Target, an (S)-ureidoglycine aminohydrolase cupin domain-containing protein from Poaceae: MASSSGTAATNAGDTAATTAITVERKPAAARLSELGVRSWPKWGGPPGRYPLSYGARQTCYIVRGKASAAVEGSPEAGVQFGAGDLVVFARGTRCTWHIAAAVDMHYAFDPP

Starting nanobody, numbered sequentially along the chain: EVQLVESGGGLVQAGGSLRLSCVASGITSFTGNLAWYRQPPGNERDWVATINDGGILYADSVKGRFTVSRDNAKNTLYLQMNSLEPEDTATYYCWDYEYGIWGQGTLVTVSS

Here is the predicted structure of the unmutated complex.
């Protein structure tokens, strides 16, 4: 199901209530299959600091590892996540991941 | 044993260019998630770029100036660094996620 169906005349305005990072804890296998996670590109990295800015909404499924992401200028909006979690970064988010245990994940960017 | 050897570092003036190489020896599979990291003097190791099946991802601070490529026949990863700035001064390391190994590093010094 395409996510682009909501671009016309919906509540598309980016309000102050938009959460920069959201975490869905350990979604069921059926949901991952419906999203097509297994076909997404893979990424991995060792413990360390990863500064990122998101030009498009990114969805990540964490296969293993442990990390946190701190939003630039809003440390209280940061999250922790790990194996089995589905994490979404809103378009325009600037954050730094701190990887505590080496991460293995699949990721996809929304189309523009 | 698998080893990574970085080379190509040196002293360069701001605005200049350098090309770094990372050669893998010992095992022929140099096709997984490959990355460049850098460690500025007195600081932690920062991610620079990753090349994987989904393409190439760059840290925000190097986008547009750095380009990653690889030559699988030579088991070599490259980092082309253009428009160098003093803030790019660091020891540059390559990382092979599949084997979980680092190289020894190559020092890049950018003078103003």
């Amino acid at each position: 199901m395409a996510s682009s169906s909501g671009t016309a005349a919906t509540n598309a305005g980016d309000t102050a209530a938009t959460t920069a990072i959201t975490v869905e804890r350990k979604p069921a296998a059926a949901r991952l299959s419906e999203l097509g996670v297994r076909s997404w590109p893979k990424w991995g990295g060792p413990p360390g600091r990863y500064p990122l800015s998101y030009g498009a909404r990114q969805t990540c499924y964490i296969v293993r590892g442990k990390a946190s992401a701190a939003v630039e200028g809003s440390p209280e909006a940061g999250v922790q996540f790990g194996a089995g979690d589905l994490v979404v970064f809103a378009r325009g988010t600037r954050c730094t991941w701190h990887i505590a245990a080496a991460v293995d994940m699949h990721y996809a960017f929304d189309p523009p | 044993e698998v080893q990574l050897v970085e080379s190509g570092g040196g002293l360069v003036q701001a605005g200049g260019s350098l090309r770094l190489s990372c050669v893998a020896s010992g095992i022929t599979s140099f096709t997984g998630n490959l990355a460049w990291y850098r460690q500025p003097p007195g600081n932690e190791r920062d991610w620079v770029a990753t090349i994987n099946d989904g393409g190439i991802l760059y840290a925000d601070s190097v986008k547009g100036r750095f380009t990653v490529s690889r030559d699988n026949a030579k088991n070599t990863l490259y980092l082309q660094m253009n428009s160098l700035e003093p803030e790019d001064t660091a020891t540059y390391y390559c990382w092979d996620y599949e084997y979980g190994i680092w190289g020894q590093g190559t020092l890049v010094t950018v003078s103003s």

All structures and effects described here are computed predictions, not measurements.

## Candidate 1: N33Q

With N33Q, the nanobody is less likely to bind, by the model. Asn33 in CDR1 only grazes target Trp43 and Gly44. Glutamine puts the same amide on a longer side chain, but the variant has no reliable pose, so contacts cannot explain the loss. The starting design remains the parent sequence.

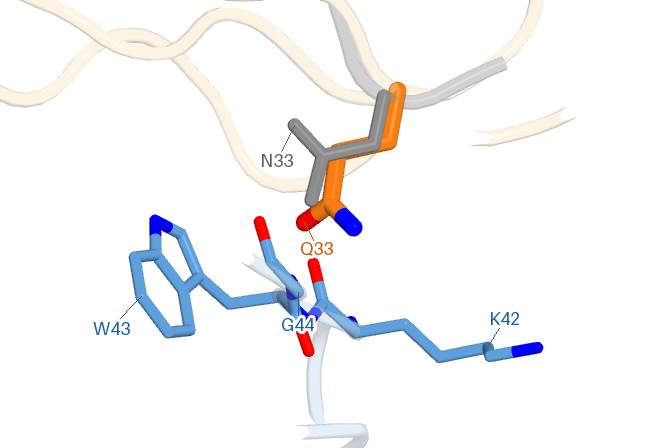
N33Q laid onto the parent's pose near target Lys42, Trp43 and Gly44, with the old side chain gray, the new one orange and target residues blue. The close-ups each come from a single predicted structure, whose polar contacts are dashed; the discussion ignores those that don't recur across predictions.

## Candidate 2: G54Y+G100D

G54Y+G100D comes out ahead in the prediction and becomes the parent sequence. In CDR2, Gly54 hardly reaches target Pro41 and Tyr107, whereas Tyr54 packs against Pro41, a common pairing of aromatic and proline rings. Position 100 in CDR3 has no lasting target contact before or after. Elsewhere, binder Arg45 gains a backbone hydrogen bond with target Arg49, binder Asp46 packs against that arginine, and binder Trp95 meets target Gly44. Neither edit is tested alone, so neither can take the credit.

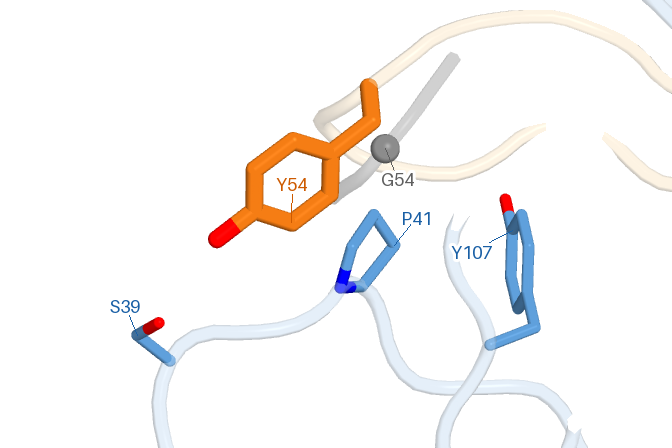
G54Y with target Ser39, Pro41 and Tyr107.

## Candidate 3: T50H

The calculation strongly disfavors T50H. Thr50 in CDR2 both hydrogen-bonds to target Trp43 and packs against it. With histidine, the model cannot place the binder with confidence. The imidazole may be too bulky for a space that suits a small hydroxyl-bearing side chain.

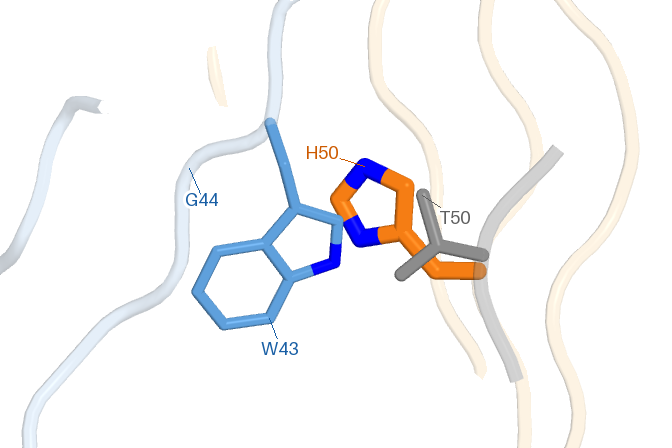
T50H with target Trp43 and Gly44.

## Candidate 4: L57S

L57S falls far behind in the prediction. Leu57 in CDR2 rests against target Trp43 and Tyr107, and the serine variant yields no dependable pose. A small polar residue probably cannot replace leucine's hydrophobic surface beside these rings.

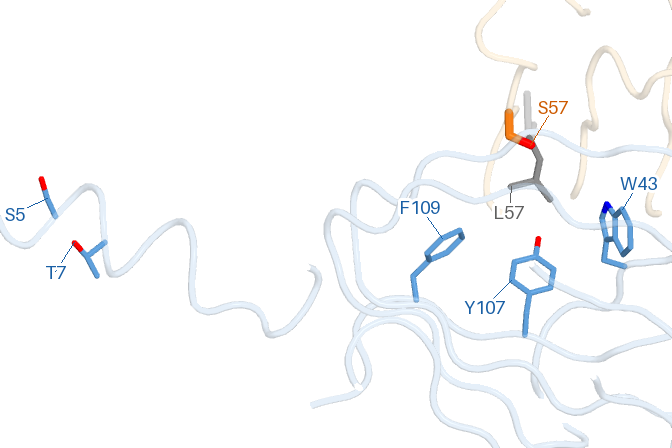
L57S with target Trp43, Tyr107 and Phe109.

## Candidate 5: I56P

I56P is favored by the calculation and is carried forward. Neither isoleucine nor proline at this CDR2 position keeps a contact with the target, and neighboring Leu57 loses its packing on target Trp43, so contacts do not explain the gain. Proline restricts the backbone and may steady a useful loop shape.

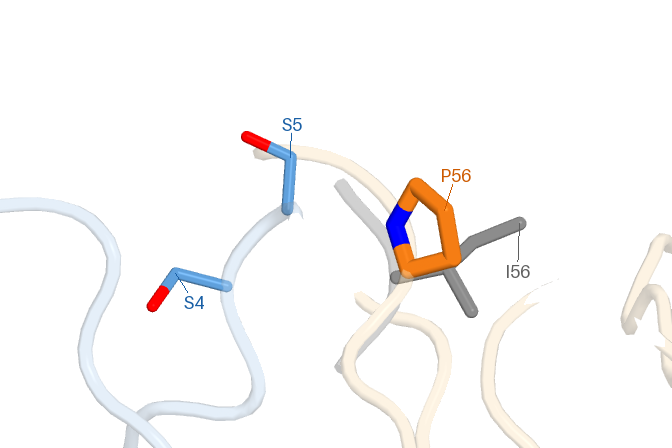
I56P with target Ser4 and Ser5.

## Candidate 6: L57T

By the model, L57T makes the nanobody far less likely to bind. In the current parent sequence, Leu57 lies against Met1 and Ala2 at the target's N-terminus. Thr57 holds no consistent contact, which suggests that it is too short and polar to do leucine's job.

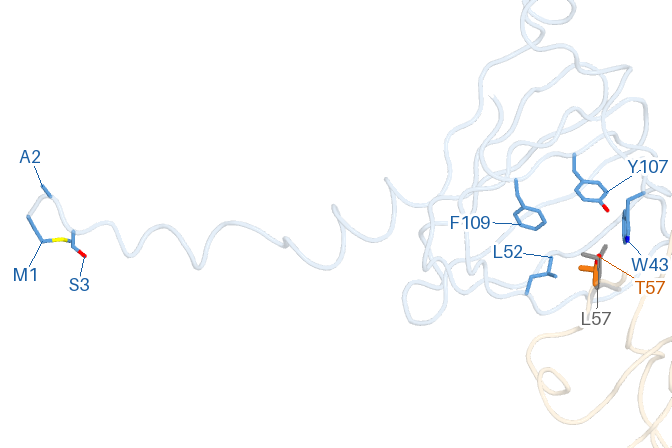
L57T with target Met1, Ala2, Trp43 and Tyr107.

## Candidate 7: Y54F

Y54F comes out behind the parent sequence in the prediction. Phe54 packs against target Pro41 just as Tyr54 does, leaving the result unexplained by contacts. The missing hydroxyl may matter because it makes a partly exposed ring more compatible with water.

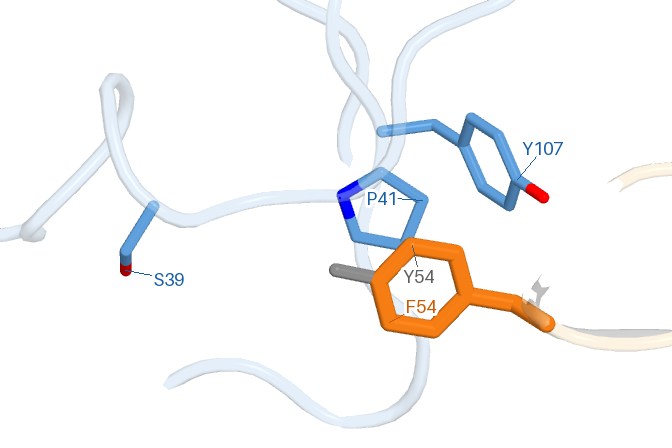
Y54F with target Ser39, Pro41 and Tyr107.

## Candidate 8: L57F

L57F is heavily disfavored by the calculation. Phe57 packs against target Tyr107 in place of leucine's partners, Met1 and Ala2. Binder Glu44 gains a hydrogen bond to target His98, but binder Thr50 loses its bond to target Trp43. Since both smaller polar residues and a larger aromatic one fare poorly, position 57 appears to depend on leucine's size and shape as well as its hydrophobicity.

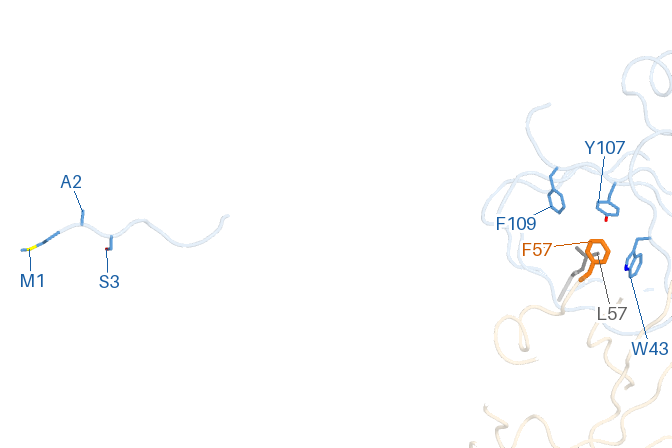
L57F with target Met1, Ala2, Trp43 and Tyr107.

## Candidate 9: Y58E

The Y58E variant is less likely to bind, according to the model. Tyr58 in CDR2 hydrogen-bonds through its backbone to target Ser3, while Glu58 has no persistent contact. Glutamate has the same backbone atoms, so the effect is probably indirect, perhaps because the ring helps position this stretch of the binder.

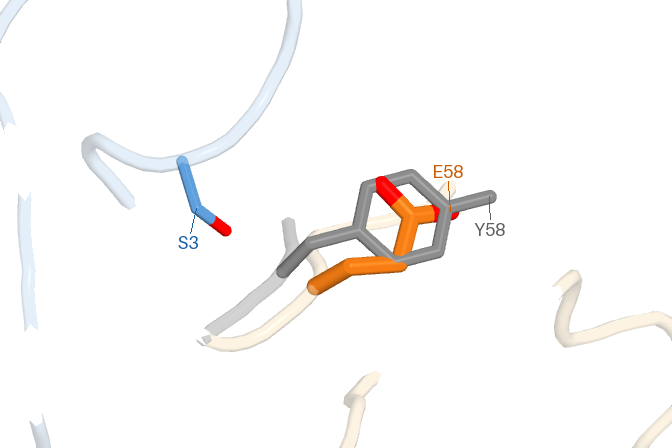
Y58E with target Ser3.

## Candidate 10: T50A+L57D

T50A+L57D ends up far behind in the prediction. Alanine lacks the hydroxyl with which Thr50 can bond to target Trp43, and aspartate puts a charge where Leu57 meets target Met1 and Ala2. No trustworthy pose emerges. Either edit could be harmful, and their effects cannot be separated.

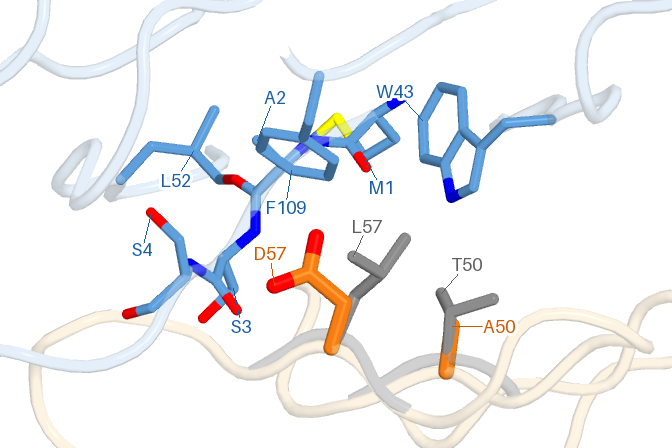
T50A+L57D laid onto the parent's pose near target Met1, Ala2, Trp43 and Leu52.

## Candidate 11: N52H+L57I

With N52H+L57I, binding is much less likely, by the model. Asn52 in CDR2 hydrogen-bonds to the backbone of target Lys42 and to target Tyr107, while Leu57 contacts target Met1 and Ala2. The variant's placement is uncertain. Histidine changes the geometry of the polar group and isoleucine branches closer to the backbone, but this pair does not show that either edit alone is harmful.

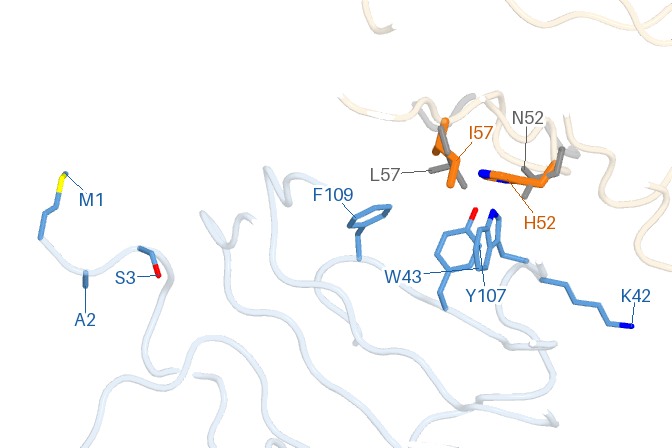
N52H+L57I with target Met1, Ala2, Lys42 and Tyr107.

## Candidate 12: Y97N

The calculation disfavors Y97N. Tyr97 in CDR3 packs against target Gly44 and Asp104 and hydrogen-bonds to the latter. Asn97 retains only the Gly44 contact, probably because it is too short to reach the aspartate. A new hydrogen bond from binder Asn33 to the backbone of target Gly44 apparently does not compensate.

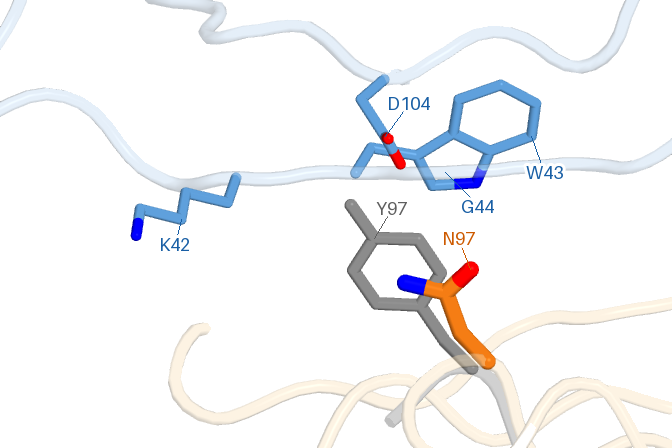
Y97N with target Gly44 and Asp104.

## Candidate 13: N52F

N52F trails the parent sequence by a wide margin in the prediction. A phenyl ring cannot make the hydrogen bonds that Asn52 forms with target Tyr107 and the Lys42 backbone, and the model finds no convincing pose. Lost polarity and added bulk may both contribute.

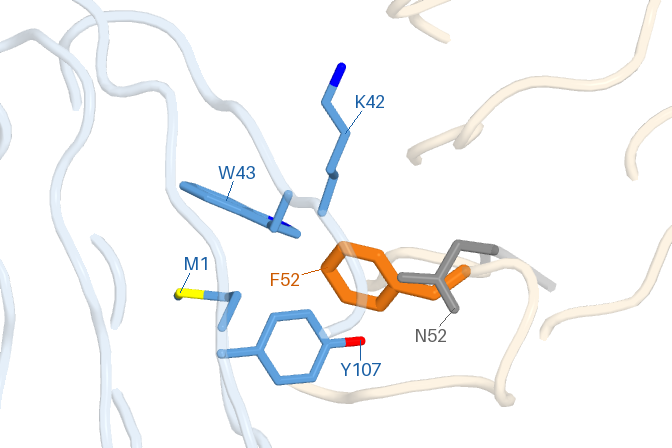
N52F laid onto the parent's pose near target Lys42, Trp43 and Tyr107.

## Candidate 14: N33Q

On the current background, N33Q is more likely to bind, by the model, and becomes the parent sequence. Asn33 only brushes target Lys42, Trp43 and Gly44. The longer Gln33 packs against Trp43 and hydrogen-bonds to the Gly44 backbone, although binder Asn52 loses its bond to the Lys42 backbone. The same edit is disfavored in candidate 1, so its value depends on context. The intervening G54Y, G100D and I56P may settle the binder where glutamine's reach is useful.

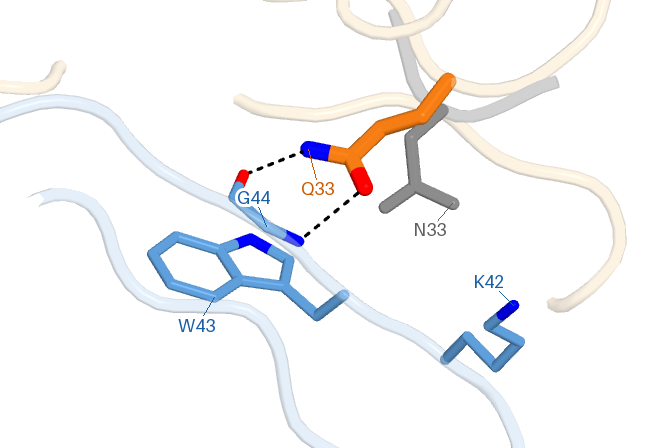
N33Q with target Lys42, Trp43 and Gly44.

## Candidate 15: A59W

A59W is sharply disfavored by the calculation. Both alanine and tryptophan at this CDR2 position pack against target Pro51, but other contacts disappear. Binder Glu44 no longer packs against target Arg49, binder Arg45 loses its backbone bond to that residue, and binder Asn52 loses its bond to target Tyr107. The large indole probably pushes the binder out of its close fit.

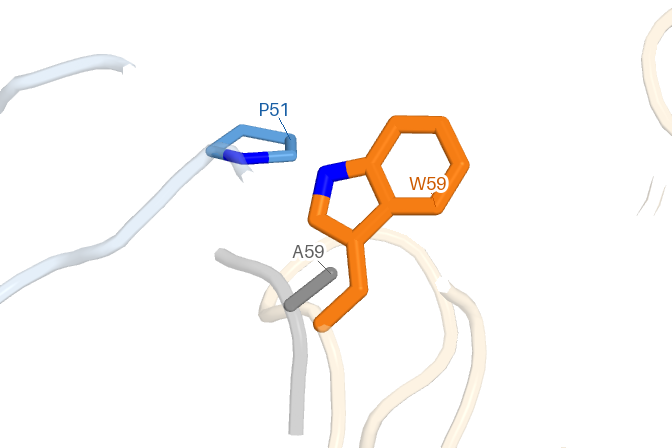
A59W with target Pro51.

## Candidate 16: N52L

The prediction puts N52L behind the parent sequence. Asn52 hydrogen-bonds to target Tyr107, whereas Leu52 only skims Tyr107 and Lys42. Leucine is close to asparagine in size but nonpolar. Together with the phenylalanine and histidine-containing variants, this suggests that the site prefers a compact amide.

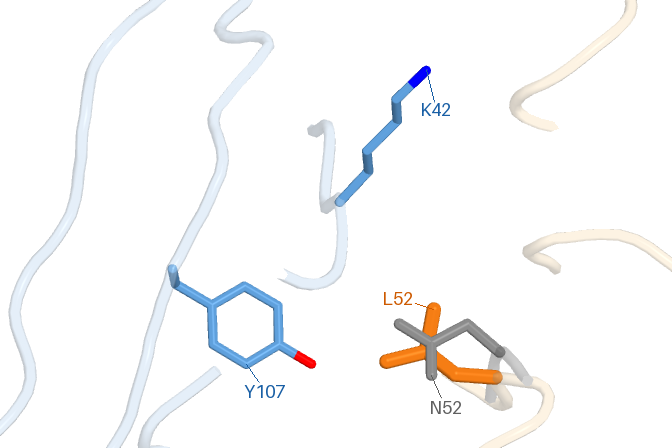
N52L with target Lys42 and Tyr107.

## Final design and target preferences

The best design is candidate 14, which carries N33Q+G54Y+I56P+G100D. It comes out far ahead of the starting nanobody in the prediction, and its interface is modelled with confidence.

Final sequence: EVQLVESGGGLVQAGGSLRLSCVASGITSFTGQLAWYRQPPGNERDWVATINDYGPLYADSVKGRFTVSRDNAKNTLYLQMNSLEPEDTATYYCWDYEYDIWGQGTLVTVSS

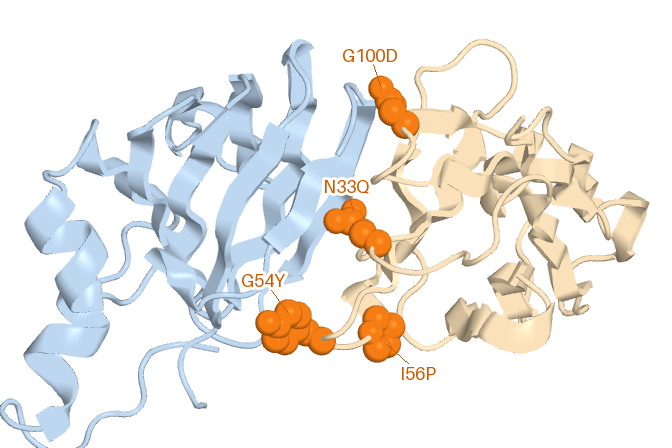
The final complex, with the target pale blue, the binder pale orange and side chains that differ from the start as orange spheres.

Much of the modelled interface lies on the nanobody framework, which no candidate edits. Binder Arg45 and Trp47 pair their backbones with target Arg49, and binder Asp46 forms a salt bridge to it. Binder Tyr37, Trp102 and the CDR3 residue Trp95 gather around target Pro46, while Tyr37 and Trp47 meet target Tyr50. Binder Asp60 forms a salt bridge with target Arg94 and, like binder Lys63, hydrogen-bonds to target Ser53. The pose thus pairs aromatic rings with the target's glycine- and proline-rich stretch, and acidic side chains with its arginines.

In the loops, the predictions favor tyrosine at binder position 54 against target Pro41, asparagine at 52 for target Tyr107, tyrosine at 97 to reach target Asp104, and a small residue at 59 beside target Pro51. They favor proline at 56 and, once the other retained edits are present, glutamine at 33 against target Trp43 and Gly44. Asp100 is retained with no demonstrated role of its own. They also favor keeping Thr50, Leu57 and Tyr58, although none is among the final design's steady contacts. The changes to avoid are added bulk at 50 or 59, nonpolar side chains at 52, loss of tyrosine at 54, 58 or 97, and replacement of Leu57.